Substitutions in a minibinder against a TetR-like C-terminal domain

The target was a TetR-like C-terminal domain-containing protein from Paenibacillaceae, possibly represented here by a single domain. Its binding site was a mostly helical surface, with hydrophobic side chains in the middle and charged ones around the rim.

Target sequence: MPTQIIVGEKSPDGIRDAAILTLGAGKIMRSLMAEAQFDDGFARIFRERFISSRRETLIALLQRGAARGELPKDADLELLADLCYGPIWYRLLNGHAPLDEPFVQAITARILRN

Starting minibinder, 92 residues: MTREEALKKFYDIADNFDDNIEEYEKKGEEILELFEKADEPEESIIDAAELALLALILAGKKIKKKKTKKTARKFIERFDKALERFRKKRKK

This is the structural model for those sequences.
Amino acid sequence: MPTQIIVGEKSPDGIRDAAILTLGAGKIMRSLMAEAQFDDGFARIFRERFISSRRETLIALLQRGAARGELPKDADLELLADLCYGPIWYRLLNGHAPLDEPFVQAITARILRN
Amino acid sequence: MTREEALKKFYDIADNFDDNIEEYEKKGEEILELFEKADEPEESIIDAAELALLALILAGKKIKKKKTKKTARKFIERFDKALERFRKKRKK
């Protein structure tokens, strides 16, 4: 139930796809993010082609959750989206812990608690 | 080749793309063909094609091969066409 609310109307596969993409693209994603720090043109391409569309999808999902009463009506959806992706990017960049389904579900549970 | 097999093969070599650029280009091409041919492509295929696009752009910047830059440009043009066609179908 909560997994569907945060990852969309899709089944738990939506959460698994996001985790699998991150895990399967570990070094590529780190390389893309590193280049984005040094090349403003590449940073714009990376943001526009990859990041923004996925962030928009997540915010739309959060909006539907708020409409259903699963989040406060005045929830800061931009912040919640960042809280969903932030821990994933942190583990990806630092490599200190696994990116797996239990981790994604733990993030979701924290988001819904507030 | 199934979508699952193509995705696995692509991600298996992804971490070494600059040491194996020719094989990376081949696997990225396979993903792009699946995206181009699908009536209703899954998000996982579109995501993989987009990652391949970005990695080829990066490879063209870092690797001293004119062919790599040309490959990236052709890949981008095909990806954008496929994406535009997909979005038009969704608008109906």

The target's Ile28, Leu32, Phe42, Phe46 and Phe50 formed the hydrophobic patch, flanked by acidic Glu35 and Asp39 and by basic Arg49 and Arg54. The starting binder covered it mainly with helix 3, helped by helix 1 and the following loop. Each mutant was made from, and compared with, the best design so far, called the parent. All structures and changes in binding were predicted by computation, and none was checked by measurement.

Glu43Phe was computed to bind the target far more weakly. In the parent, this helix 3 glutamate only grazed the target's Lys10. The mutant could not be placed reliably on the target, and so slight an original contact did little to explain the loss.

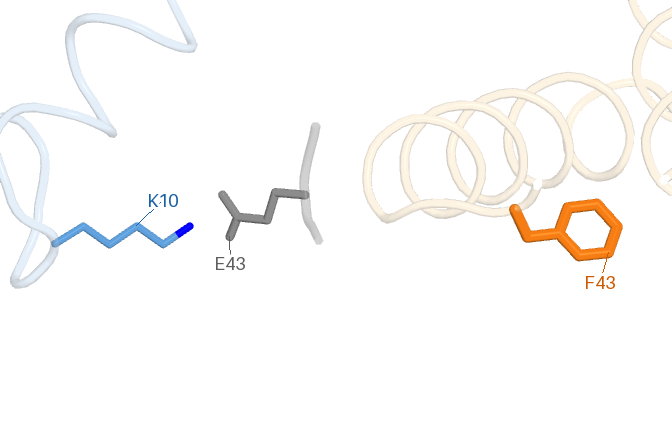
Glu43Phe laid onto the parent's pose near target Lys10, with the old side chain gray, the new one orange and target residues blue. In every panel, a dashed line is a polar contact in that particular model; some don't hold up in repeat predictions, and the text doesn't count them.

Glu50Ala/Leu51Asn/Lys61Glu was predicted to be highly unfavorable for binding. On the parent's helix 3, Glu50 formed a salt bridge with the target's Arg54, Leu51 lay against its Phe50, and Lys61 paired with its Glu35 and Asp39. No dependable binding arrangement emerged for the mutant. Removing a charge, making a hydrophobic contact polar and pointing an acid at two acids could each have contributed.

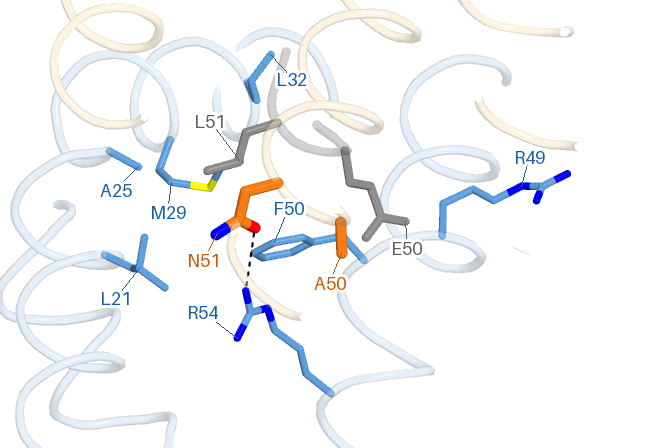
Leu51Asn and Glu50Ala, with target residues including Met29, Arg49, Phe50 and Arg54.

With Glu43Tyr, modelled binding came out far weaker than for the parent. The glancing contact with target Lys10 again gave way to an uncertain placement. Adding a hydroxyl to the ring brought no rescue, suggesting that position 43 either needed its negative charge or tolerated aromatic bulk poorly.

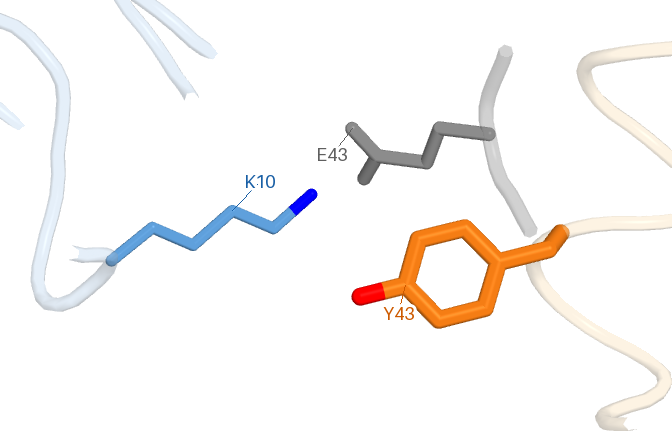
Glu43Tyr laid onto the parent's pose near target Lys10.

Given Ile76Val, predicted binding rose, and this mutant became the parent. Both side chains, on helix 4, only brushed the target's Arg49. Elsewhere, the binder's Glu50 switched its salt bridge from target Arg54 to Arg49, and its Asp15 moved a hydrogen bond from the backbone of target Lys27 to that of Ile28. Trimming one methyl group may therefore have acted indirectly, by letting the interface settle differently.

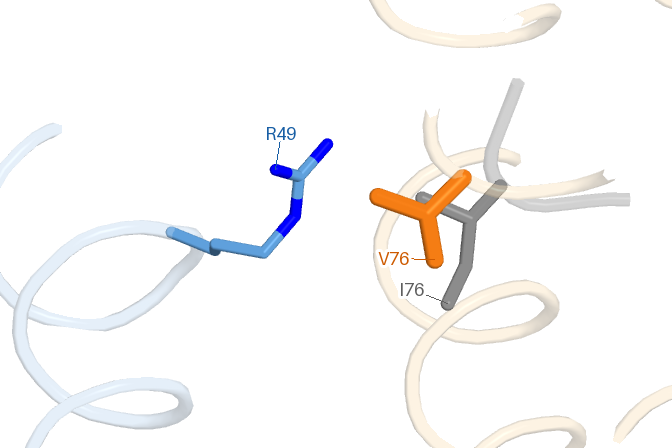
Ile76Val beside target Arg49.

What Asp15Ser/Asn16Ala/Asp19Leu did was sharply reduce expected binding. Of these binder residues, only Asp15 had engaged the target steadily, resting on Lys27 and hydrogen bonding to the Ile28 backbone. The mutant had no trustworthy bound model. Losing the aspartate was a plausible cause, although the other substitutions might have disturbed the loop and the start of helix 2.

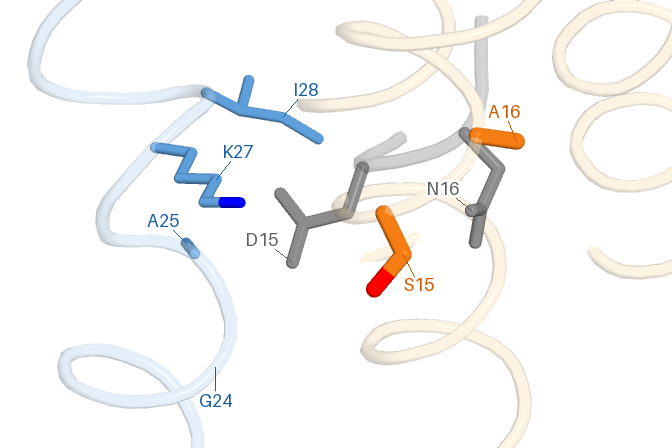
Asp15Ser and Asn16Ala near target Gly24, Ala25, Lys27 and Ile28.

For Arg3Lys/Ala55Ser/Asp80Glu, the computed verdict was an impaired binder. Position 3 no longer held a positive charge near the target's Arg16, and Glu80 kept the salt bridge to target Arg49. Ser55 still touched target Ile28, but brought a hydroxyl to a hydrophobic contact, which may have been costly. Other contacts also rearranged, so no single substitution could be blamed.

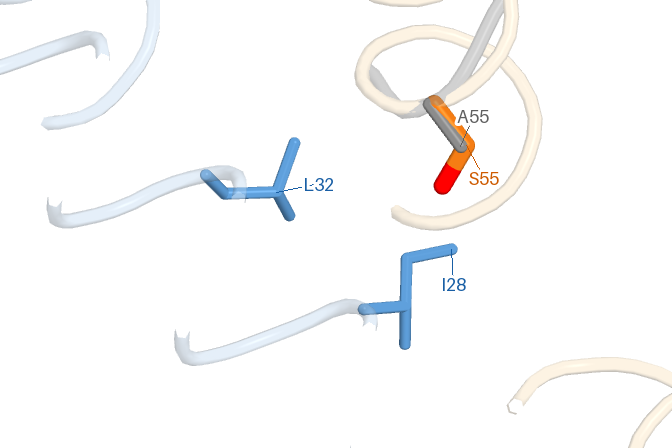
Ala55Ser beside target Ile28 and Leu32.

The calculation for Tyr11Leu gave weaker binding. The helix 1 tyrosine had rested on the target's Ala25, whereas leucine met Gly24, and the binder's Asp15 lost its hydrogen bond to target Ile28. Glycine and alanine leave a fairly flat helix surface, which a broad ring probably covered better than a branched side chain.

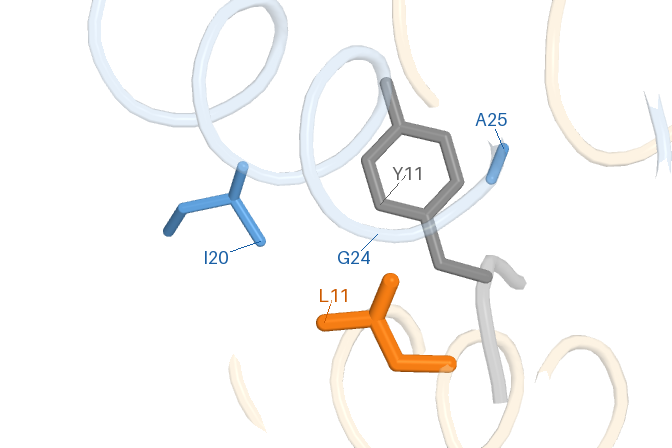
Tyr11Leu near target Ile20, Gly24 and Ala25, with the parent laid onto the new pose.

Ala14Ile was strongly unfavorable for predicted binding. This loop position contacted the target's Ile28 before and after, but the binder's Asp15 lost its hydrogen bond to that residue and Leu51 lost its packing there. The larger side chain seemed to keep its own contact by crowding out others.

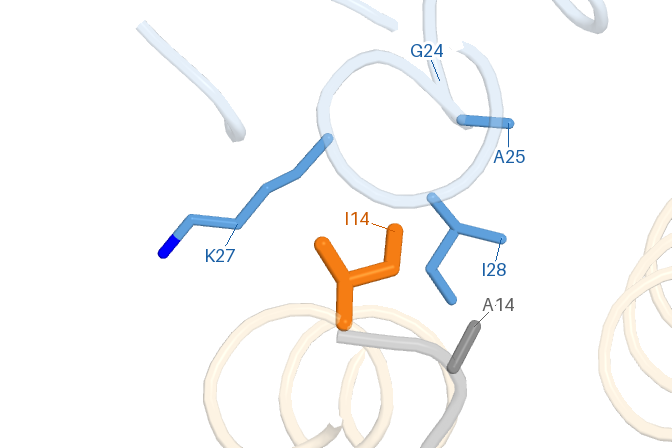
Ala14Ile near target Gly24, Ala25, Lys27 and Ile28, with the parent laid onto the new pose.

With Ser44His, computed binding came out weaker than for the parent. Serine, early in helix 3, had scarcely reached the target's Asp17, while histidine pressed against it. Closer contact need not help, and the ring may have displaced water from the carboxylate without supplying a compensating bond.

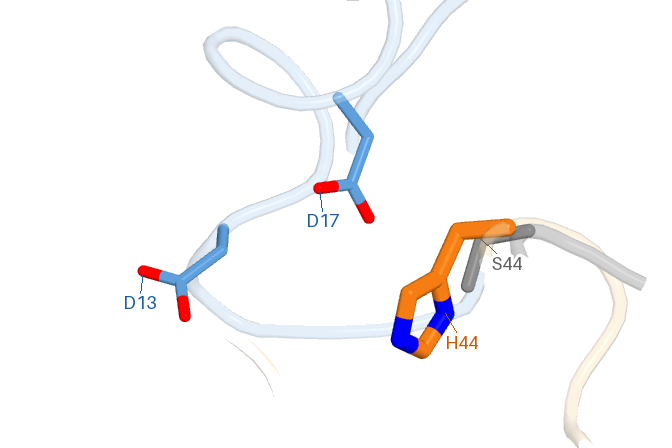
Ser44His near target Asp13 and Asp17.

Modelled binding dropped steeply with Asp15Asn/Glu50Pro/Leu53Val. Asn15 hydrogen bonded to the target backbone at both Gly24 and Ile28, but Pro50 gave up the salt bridge to target Arg49, and Val53 lost leucine's faint contact with it. Proline also lacks the backbone hydrogen bond donor that a helix relies on, making it a likely, though unproven, source of the damage.

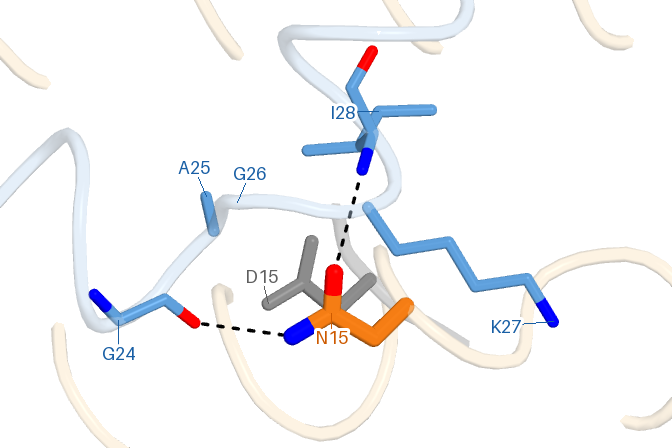
Asp15Asn beside the target stretch from Gly24 to Ile28.

The effect of Asp80Glu alone was to reduce predicted binding greatly. On helix 4, aspartate had formed a salt bridge with the target's Arg49, whereas glutamate merely lay against it, and contacts with target Ala25 and Ile28 were lost too. The extra methylene may have misplaced the charge. Glu80 had kept that bridge in the earlier, less impaired triple mutant, so its effect apparently depended on context.

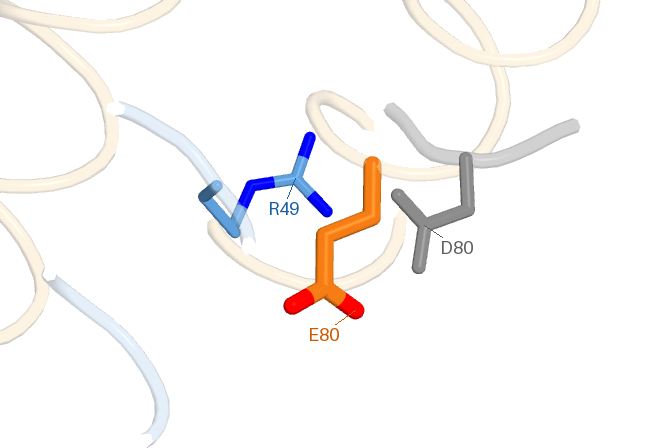
Asp80Glu beside target Arg49.

The prediction for Lys61Asn was a poorer binder. Lysine had bridged to the target's Glu35 and Asp39 while lying against its Phe42. Asparagine only skimmed Asp39 and Phe42. This acidic edge appeared to reward both the reach and the positive charge of lysine.

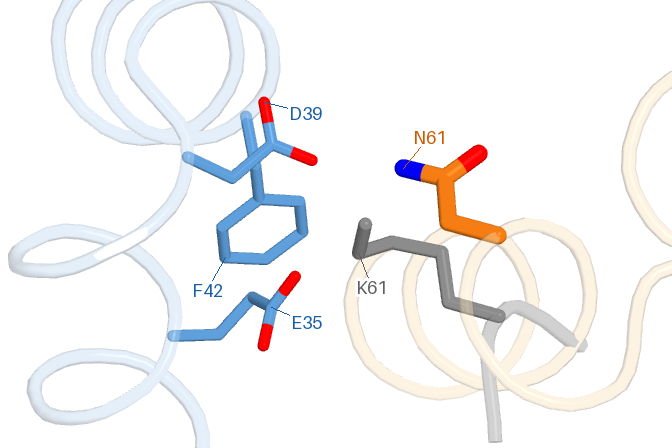
Lys61Asn with target Glu35, Asp39 and Phe42.

Much weaker binding was computed for Ile57Trp. Tryptophan kept isoleucine's contact with the target's Phe42 and added Ile45. However, the binder's Leu58 came away from Phe42, and its Asp15 and Leu51 lost interactions with target Ile28. The bulky indole probably kept helix 3 from seating as closely.

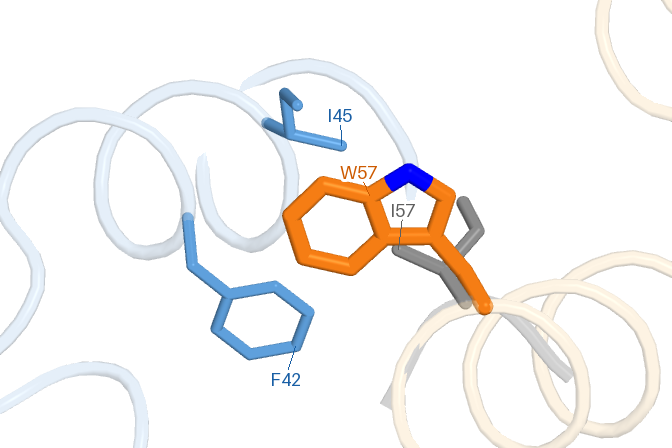
Ile57Trp beside target Phe42 and Ile45.

Glu42Asp/Ser44Ala/Asp47Ile was modelled as unfavorable for binding. Binder position 42 made no lasting contact in either form, and position 44 traded a light touch on target Asp17 for one on Leu21. Ile47 packed against target Leu21 and Arg54 but could not keep aspartate's salt bridge to that arginine. The binder's Glu50 also lost its bridge, suggesting that the new packing did not repay the lost charge pairs.

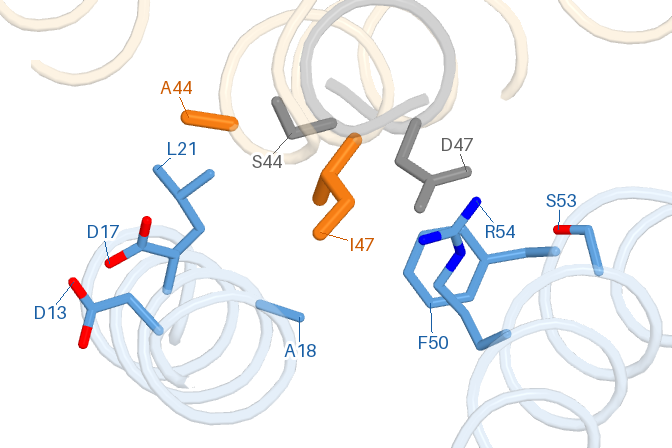
Asp47Ile and Ser44Ala, with target residues including Asp17, Leu21 and Arg54.

With Arg3Lys/Ala14Gly/Leu58Val, predicted binding came out stronger, and this mutant, still carrying Ile76Val, became the parent. Lys3 avoided arginine's close approach to the target's like-charged Arg16. Gly14 gave up contact with target Ile28, while Val58 kept target Glu35 and Phe42 but released Ser31 and Leu32. The binder shifted, bringing its Phe10, Tyr11 and Phe17 onto Ile28. Smaller side chains may have let these rings close in, although none of the substitutions was tested alone.

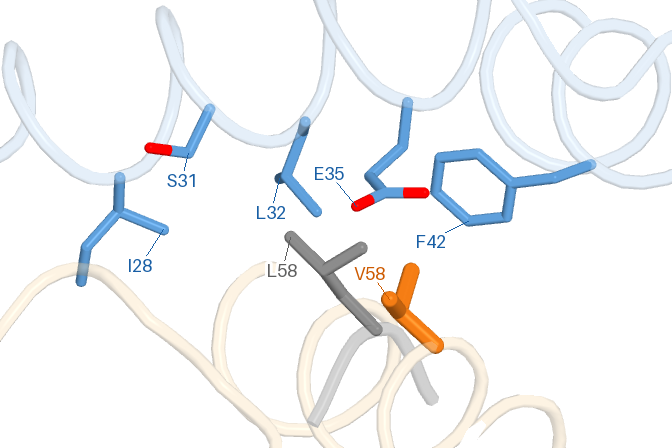
Leu58Val with target Ile28, Ser31, Leu32, Glu35 and Phe42.

Given Val58Arg, expected binding fell. Arginine kept valine's contacts with the target's Glu35 and Phe42 and added a hydrogen bond to Ser31, yet formed no salt bridge. The binder's Leu54 also lost contact with Phe42. One hydrogen bond probably could not offset fitting a long, charged side chain beside the hydrophobic patch.

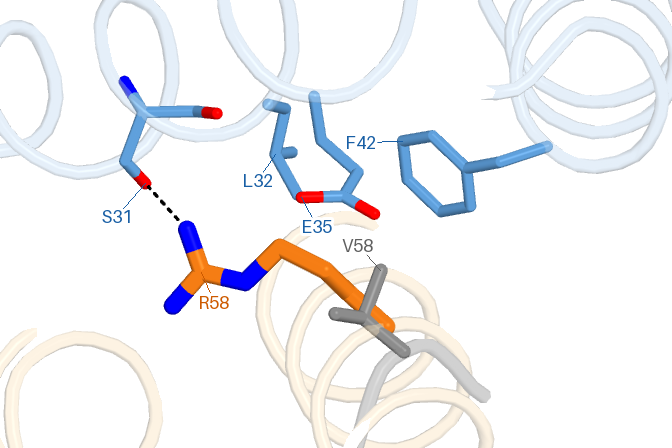
Val58Arg with target Ser31, Leu32, Glu35 and Phe42.

What Ile13Tyr/Asp15Ser/Val58Leu did was greatly weaken modelled binding. Tyr13 lost a marginal contact with the target's Lys27, and Ser15 stayed against Lys27 but lacked the backbone hydrogen bond to target Ser31. Leu58 had the same partners as valine. The binder's Phe17 left target Ile28 and Leu32, and its Leu51 left Ile28, so an altered loop, the restored leucine or both may have loosened the central packing.

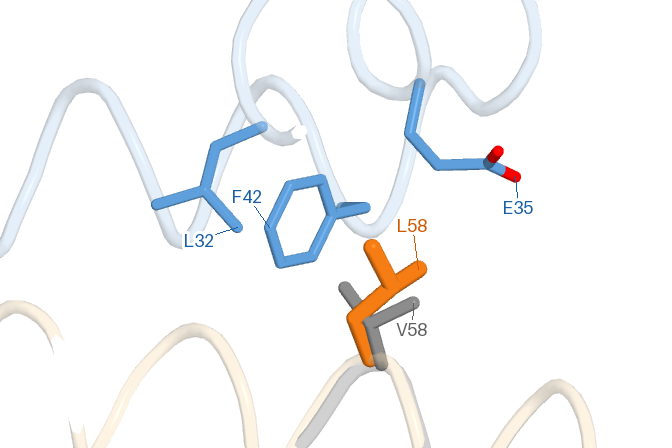
Val58Leu with target Leu32, Glu35 and Phe42.

The best design overall was Arg3Lys/Ala14Gly/Leu58Val/Ile76Val, which was predicted to bind far better than the start and had a confidently modelled interface.

Its sequence: MTKEEALKKFYDIGDNFDDNIEEYEKKGEEILELFEKADEPEESIIDAAELALLALIVAGKKIKKKKTKKTARKFVERFDKALERFRKKRKK

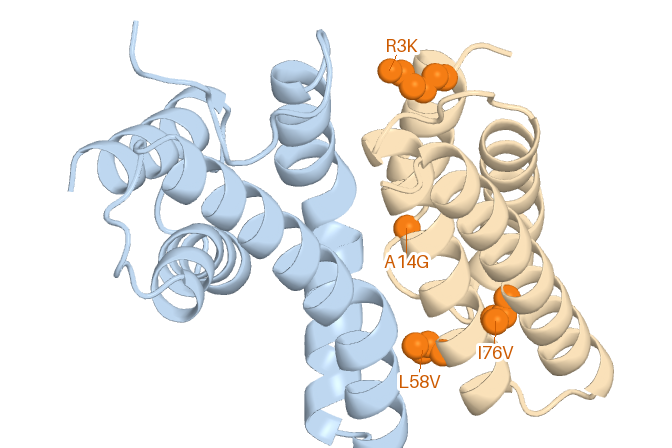
The final complex, with the target pale blue, the binder pale orange and side chains that differ from the start as orange spheres.

The predictions favored a binder that covered the hydrophobic patch closely without overfilling it. On helix 3, Leu51 met the target's Ile28, Met29 and Phe50, Leu54 met its Leu32 and three phenylalanines, and the modestly sized Ile57 and Val58 met its Phe42. The binder's aromatic Phe10, Tyr11 and Phe17 gathered around target Ile28, with a small residue at position 14 and aspartate retained at 15. At the periphery, valine was preferred to isoleucine at binder position 76.

Around the rim, the predictions favored complementary charges of suitable length: binder Asp47 and Glu50 for target Arg54, Asp80 for target Arg49, Lys61 for target Asp39 and Lys62 for target Glu35. They disfavored aromatic rings at binder position 43, the bulkier residues tried at 14, 44, 57 and 58, leucine in place of Tyr11, and mutants that neutralized or lengthened the salt-bridging side chains. A new contact was worth little when the surrounding interface loosened to accommodate it.